Designing a minibinder against YopX

The surface our binder covers is a patch of strand, loop and a little helix on YopX, an uncharacterized protein from the SPbeta prophage of Bacillus subtilis. It offers a tryptophan, two tyrosines, several acidic side chains and backbone groups available for hydrogen bonding.

Here is the target: MNTAYRVWDGEQMHYWDDEGLSLIIKSNGDWTLKRLYTDVLVPVVDSTNRNAALMWGAKVRGKFIYDRSIVKITSDDKESSDVCEVKFSDGVFQVDVSKISADYDVTAVGWVEYATIEVIGDVYQNPELLEGVK

And here is the starting binder, 85 residues long: PPEIRRKRKSKRNDDGTRTAEIRLEREDGDVLRATIEGDATLAELVAAGQIVDDAFAADDVENLAEALRRQPGIERVDVRRRPAQ

This is the structural model for those sequences.
Amino acid sequence: MNTAYRVWDGEQMHYWDDEGLSLIIKSNGDWTLKRLYTDVLVPVVDSTNRNAALMWGAKVRGKFIYDRSIVKITSDDKESSDVCEVKFSDGVFQVDVSKISADYDVTAVGWVEYATIEVIGDVYQNPELLEGVK
Amino acid sequence: PPEIRRKRKSKRNDDGTRTAEIRLEREDGDVLRATIEGDATLAELVAAGQIVDDAFAADDVENLAEALRRQPGIERVDVRRRPAQ
């Protein structure tokens, strides 16, 4: 299984494979993140916190790519590059590749077979990486 | 198992429809080209592309174009194959 998650709690990022985490998701979409300390599950953050975010991720060609990741995309000939946000929508992790190829636009991350994708941050910890790109 | 090389691209056309062009090639030179187009969302195009991948991997492409035409938002399909030389 290549399904992963991470949670921004408003101050730091928590990953599904960090020690002691438990994520509870209700049928209405509400969620709660807790961490085990000794014998007690302690709340970290939940979906009622407007500064928090739950992000899904998937393994793509050996690397985890998450919703709201910031990536640098570099063409194979190294002549074009772009910095953009990965967006998870309708079950697809999407990226806009129009600045590195005139023939392409928004596409699935897994379909980017003609360029290198490097994760360089995310919108919560590195919002400045997107400020000069628009 | 034989590697399949993939080139898959999509674009949004001026009329709002989307086109995907997919080229799959096996190591022995067997090539499949598929063009699919319609008012599909990107997710619907990617799902259709997965059908192309699976059909080529299984070497079962005889009804691929008809299967693609049944997919949500797919209106036009062209499938061509150049078998291994």

Every structure and every change in binding here is a computational prediction, unconfirmed by measurement.

The binder's first strand lies along the patch. Its Arg8 rests on the target's Trp111, hydrogen-bonds to the backbone of target Gly110 and forms a salt bridge with target Glu113. From the binder's first helix, Leu42, Ala43 and Val46 add packing. Each step mutates the working design, meaning the best binder so far.

Step 1. We change arginine 6 to tyrosine, serine 10 to lysine and leucine 42 to threonine. Predicted affinity falls sharply, and the binder cannot be placed reliably. Leu42 had rested against the target's Gln94, Val106 and Thr107. A smaller, polar threonine may give up that packing, and a long lysine may crowd the space around position 10.

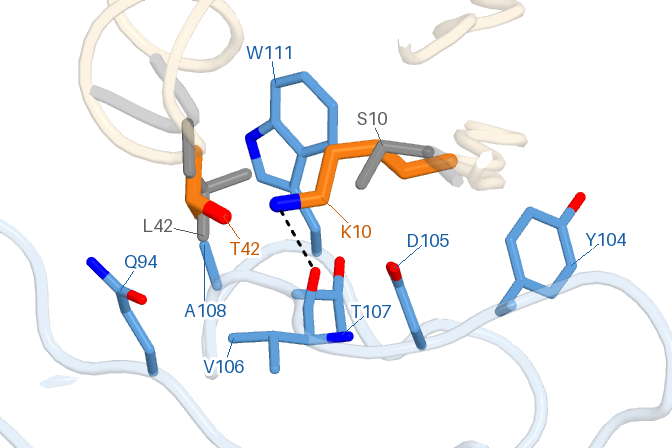
Serine 10 to lysine and leucine 42 to threonine, with old side chains gray, new ones orange, and target residues, including Gln94, Val106 and Trp111, blue. Here and below, any dashes link polar atoms that lie close in one sampled model; the text follows the consensus of the predictions, so the two can differ.

Step 2. The mutations are arginine 6 to alanine, serine 10 to threonine and alanine 34 to valine. Predicted binding is weaker. Where serine only grazed the surface, Thr10 hydrogen-bonds to target Thr107 and meets target Trp111. But the binder's Arg8 and Arg12 lose their hydrogen bonds to target Gly110 and Asp105, respectively, which may outweigh that gain.

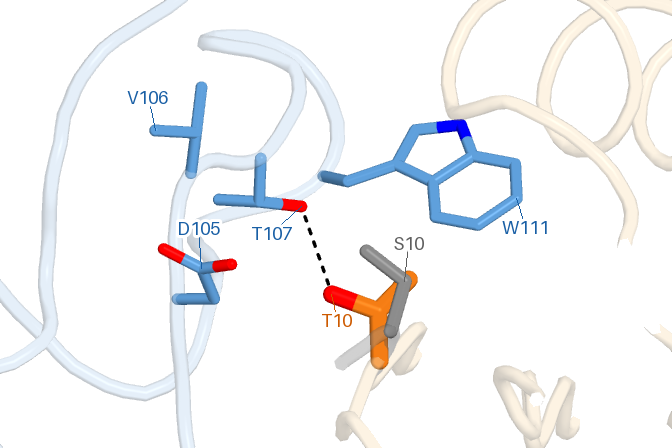
Serine 10 to threonine, beside target Asp105, Val106, Thr107 and Trp111.

Step 3. Now we take arginine 6 to alanine, lysine 9 to leucine and glutamate 21 to aspartate. Predicted binding is reduced. Of the original residues, only Lys9 had a substantial contact, with target Tyr104. Without a trustworthy model of the new complex, the cause stays open.

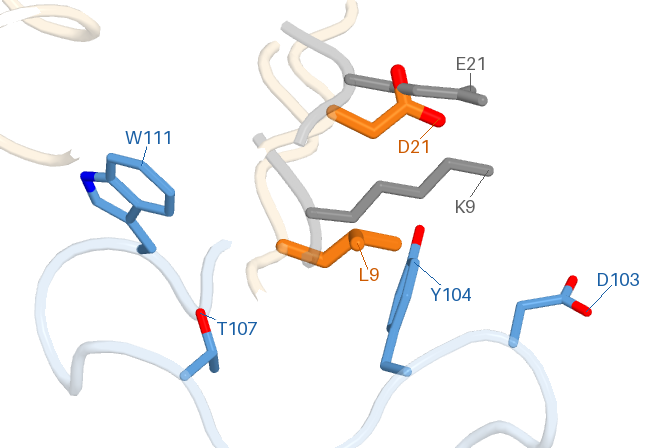
Lysine 9 to leucine and glutamate 21 to aspartate, with target Asp103, Tyr104 and Trp111.

Step 4. We combine lysine 9 to leucine, leucine 42 to isoleucine and valine 61 to alanine. The set is predicted to be tolerated, with binding about the same. Leu9 reaches both Tyr104 and Tyr114 of the target, while Ile42 keeps target Gln94 and Val106 but loses Thr107. Gains and losses may cancel, and we stay with the starting design.

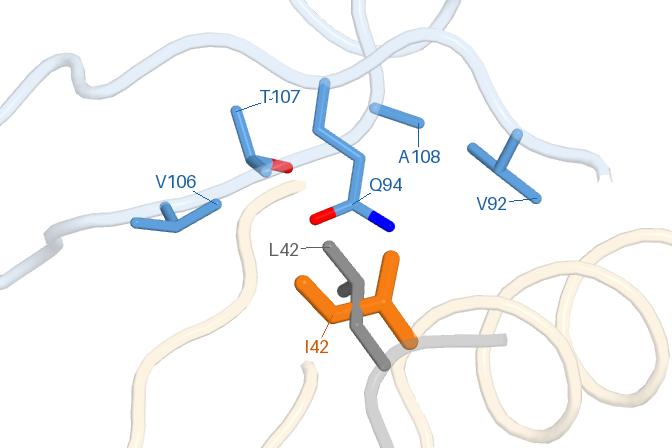
Leucine 42 to isoleucine, near target Gln94, Val106 and Thr107.

Step 5. We change serine 10 to threonine, glutamate 21 to aspartate and alanine 43 to serine. Predicted affinity rises, and all three enter the working design. Thr10 hydrogen-bonds to the target's Thr107 and Val106 backbone and leans on its Trp111, a setting that seems to suit a side chain with both a hydroxyl and a methyl group. Ser43 keeps alanine's contact with target Asp90 and adds a hydrogen bond to its backbone. Asp21 makes no lasting contact.

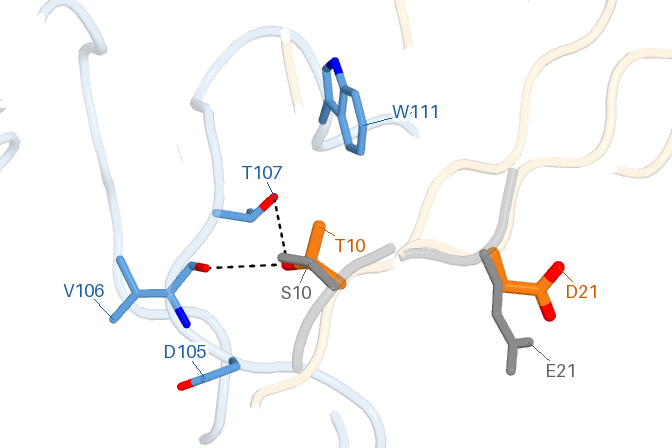
Serine 10 to threonine and glutamate 21 to aspartate, with target Val106, Thr107 and Trp111.

Step 6. Next come threonine 10 to leucine, leucine 42 to alanine and serine 43 to alanine. The combination is predicted to be severely damaging, and no dependable arrangement emerges. Both hydrogen-bonding hydroxyls are gone, along with most of the side chain at 42, so strand and helix probably lose their hold together.

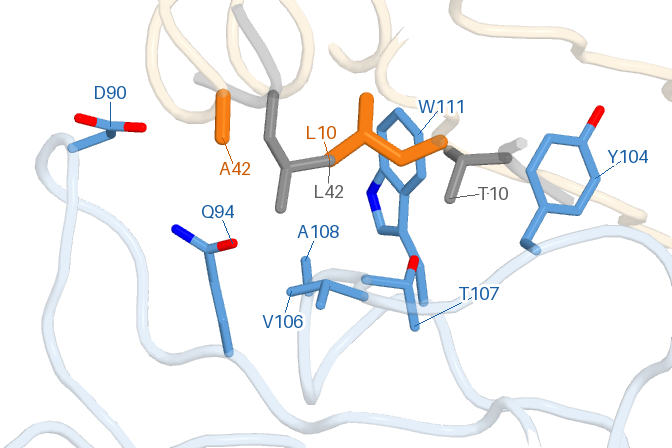
Threonine 10 to leucine and leucine 42 to alanine, with target Gln94, Thr107 and Trp111.

Step 7. We try arginine 8 to lysine, arginine 12 to aspartate and serine 43 to lysine. Predicted binding is far weaker, with the binder's position unresolved. Lysine keeps the charge of Arg8 but lacks its broad guanidinium group, which may be needed to bridge target Gly110 and Glu113. Asp12 could also repel target Asp105.

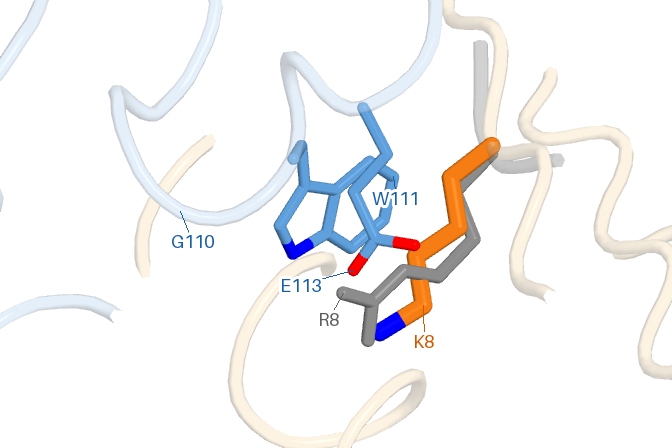
Arginine 8 to lysine, beside target Gly110, Trp111 and Glu113.

Step 8. The mutations are lysine 9 to isoleucine, arginine 18 to aspartate and leucine 42 to methionine. Predicted affinity falls steeply, leaving no credible complex to inspect. Arg18 had brushed target Asp105, so reversing its charge may bring repulsion, and flexible methionine may pack less neatly than leucine.

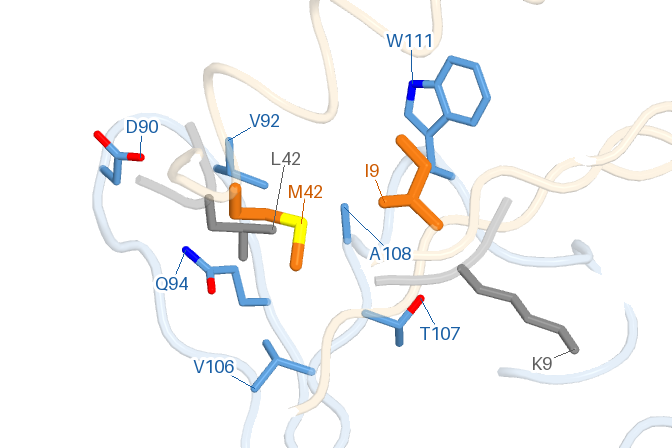
Leucine 42 to methionine and lysine 9 to isoleucine, with target Gln94, Val106 and Thr107.

Step 9. We take arginine 8 to lysine, threonine 10 to tyrosine and lysine 11 to histidine. Predicted binding is greatly reduced, and the new contacts are uncertain. Arg8 and Thr10 both lay against target Trp111 while hydrogen-bonding nearby, and a lysine and a bulky ring may be unable to reproduce that fit.

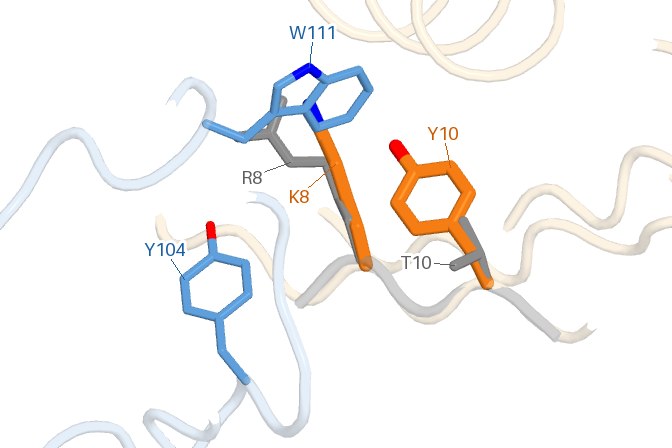
Arginine 8 to lysine and threonine 10 to tyrosine, with target Tyr104 and Trp111 and the old binder overlaid on the new pose.

Step 10. Here we change arginine 8 to alanine, serine 43 to tryptophan and leucine 45 to tryptophan. This is predicted to be highly damaging, and the binder finds no clear placement. Alanine cannot form the salt bridge to target Glu113, and two large rings on the helix may crowd the target's Asp90 and Trp111.

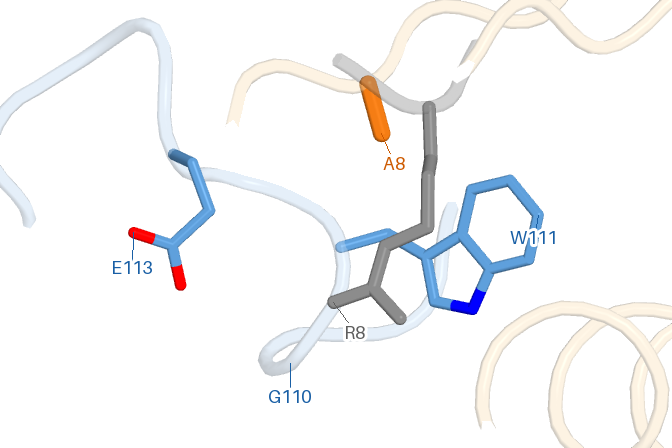
Arginine 8 to alanine, beside target Gly110, Trp111 and Glu113.

Step 11. We combine arginine 6 to asparagine, threonine 10 to valine and arginine 12 to glutamate. Predicted binding is much weaker, without a convincing bound structure. Valine has threonine's shape but no hydroxyl to offer the target's Val106 backbone or Thr107. Losing two positive charges beside an acidic surface could matter just as much.

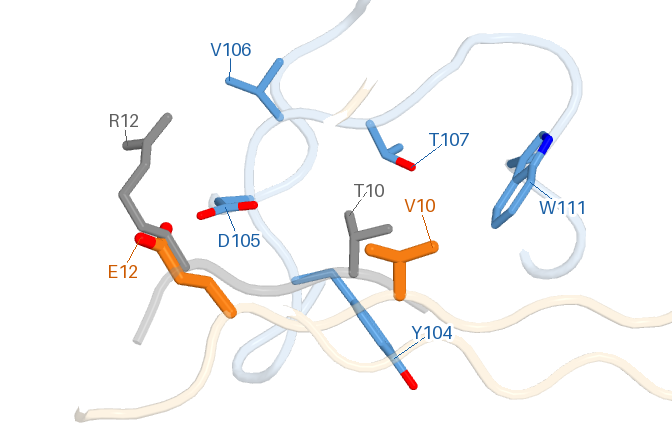
Threonine 10 to valine and arginine 12 to glutamate, with target Asp105, Val106 and Thr107.

Step 12. We try lysine 9 to leucine, glutamate 27 to proline and glutamate 37 to threonine. The modelled interface improves, and we carry all three forward. Leu9 adds target Tyr114 to its Tyr104 contact, and the Thr10 backbone gains hydrogen bonds to target Asp105 and Thr107, although Leu42 loses some packing. Pro27 and Thr37 have no steady contacts, yet they may contribute, perhaps by removing negative charge, since Leu9 brought no net gain in earlier combinations.

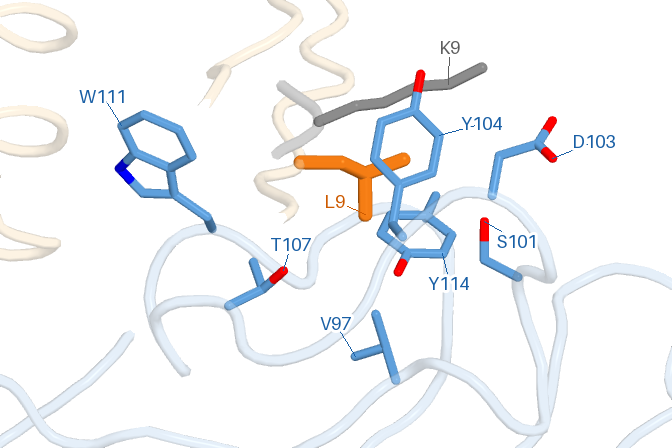
Lysine 9 to leucine, with target Tyr104, Trp111 and Tyr114.

Step 13. Next come arginine 6 to alanine, valine 77 to alanine and aspartate 78 to serine. The modelled interface deteriorates badly. Arg6 had settled against target Glu113, which alanine hardly reaches, and nearby Arg8 loses both its salt bridge to that glutamate and its bond to target Gly110. Positions 77 and 78 have no stable partner on the target.

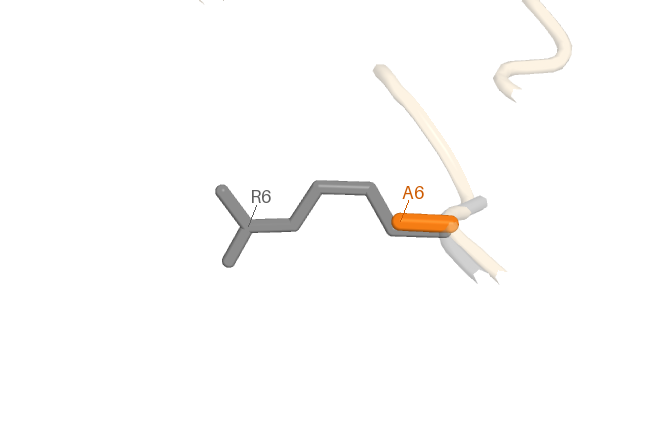
Arginine 6 to alanine, with the old binder overlaid on the new pose and no target residue near enough to draw.

Step 14. We change arginine 6 to alanine, arginine 33 to glutamate and aspartate 78 to serine. Predicted affinity falls. Of these positions only 6 touches the target, and once again Arg8 loses its bond to target Gly110, as in steps 2 and 13. That recurrence suggests Arg6 helps hold Arg8 in place.

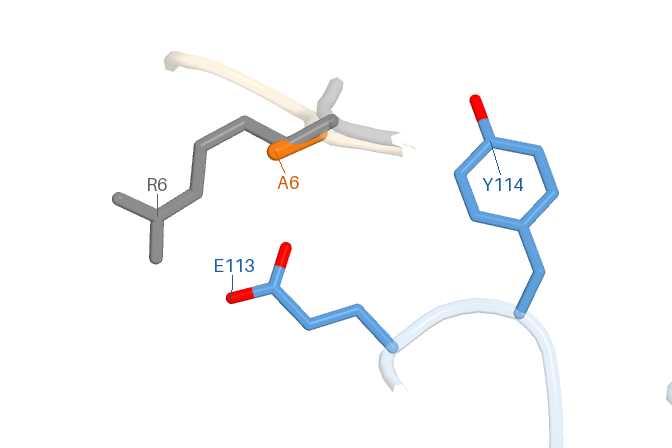
Arginine 6 to alanine, beside target Glu113 and Tyr114.

Step 15. The mutations are threonine 37 to glutamate, aspartate 53 to valine and valine 77 to alanine. Predicted binding is stronger, so this becomes the working design, with position 37 back to its original residue. None of the three steadily touches the target. Leu42 regains target Thr107 while the binder's Ile22 leaves target Trp111, so the contacts offer no clear explanation.

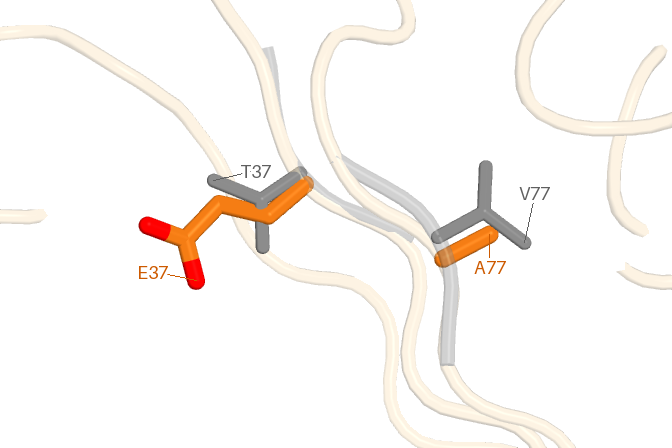
Threonine 37 to glutamate and valine 77 to alanine, with no target residue near enough to draw.

Step 16. Now we take lysine 7 to proline, lysine 11 to arginine and aspartate 21 to glutamate. Predicted binding is drastically reduced, and the complex is poorly defined. Lys7 had rested on target Tyr114, Lys11 on target Asp103 and Tyr104, and Asp21 had hydrogen-bonded to that same Tyr104 since step 12. Proline may distort the strand, and the longer side chains may no longer fit.

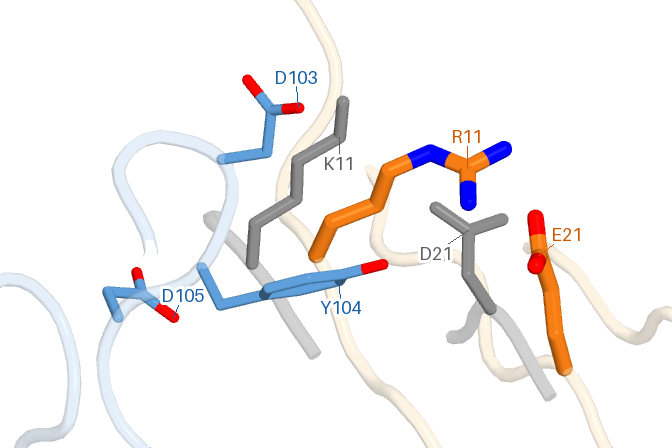
Lysine 11 to arginine and aspartate 21 to glutamate, with target Asp103, Tyr104 and Asp105.

Step 17. We combine lysine 11 to arginine, valine 46 to methionine and glycine 49 to alanine. Predicted affinity falls a long way, with no reliable geometry to examine. Val46 had pressed against target Trp111 and Gly49 just reached it, so extra bulk may push the helix away. Arg11, shared with the previous step, is also a suspect.

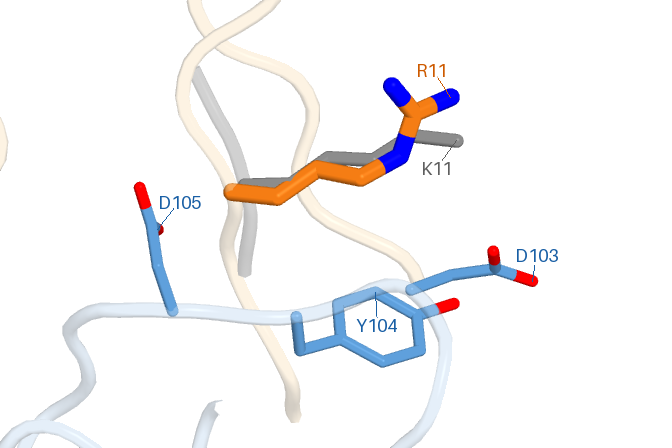
Lysine 11 to arginine, beside target Asp103, Tyr104 and Asp105.

Step 18. We change arginine 8 to leucine, leucine 9 to methionine and threonine 10 to phenylalanine. The modelled interface deteriorates, and the binder shifts. Leu8 still touches target Trp111 but forms no salt bridge. Met9 trades target Tyr114 for Val97 and Thr107, while Phe10 leaves the tryptophan to lie along target Val106 to Ala108. The new packing apparently fails to compensate, and the binder's Glu3 now approaches the like charge of target Glu113.

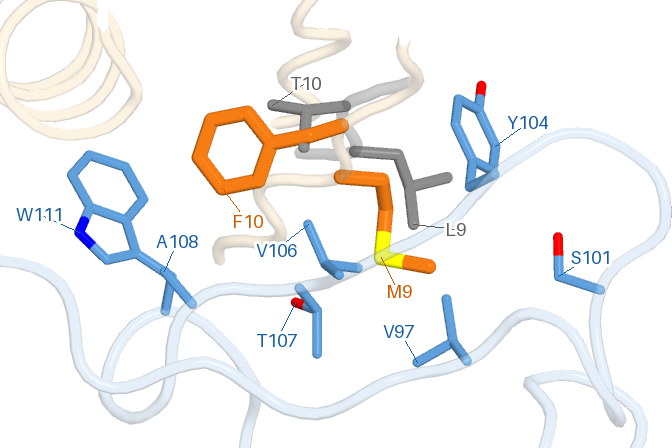
Threonine 10 to phenylalanine and leucine 9 to methionine, with target Val97, Tyr104, Val106 and Thr107.

The best design overall comes from step 15. It carries Leu9, Thr10, Asp21, Pro27, Ser43, Val53 and Ala77. Its predicted binding is much stronger than at the start, though confidence in the modelled interface is only moderate.

Here is its sequence: PPEIRRKRLTKRNDDGTRTADIRLERPDGDVLRATIEGDATLSELVAAGQIVVDAFAADDVENLAEALRRQPGIERADVRRRPAQ

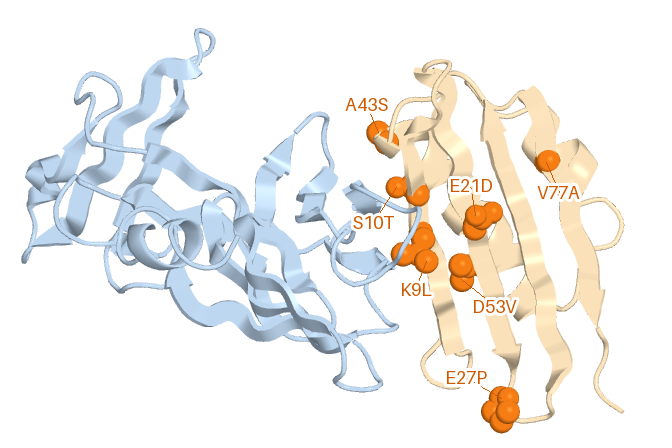
The whole final complex, with the target pale blue, the binder pale orange and side chains that differ from the start as orange spheres.

So what does this target want? Because mutations always came in groups, each residue's role is an inference. The predictions favor a binder strand whose backbone bonds to target Asp105. On it they favor arginine at 8 to span the target's Gly110, Trp111 and Glu113, a supporting arginine at 6, and leucine at 9 against the two target tyrosines. Position 10 suits threonine, which can both hydrogen-bond and pack, while Lys7, Lys11 and Asp21 add contacts around the tyrosines. On the helix, the predictions favor leucine or possibly isoleucine at 42, a small residue at 43, and compact valine at 46 against target Trp111. They disfavor combinations that remove the strand's arginines, put proline in it, replace basic residues with acids near target Asp105, or add bulk around target Trp111.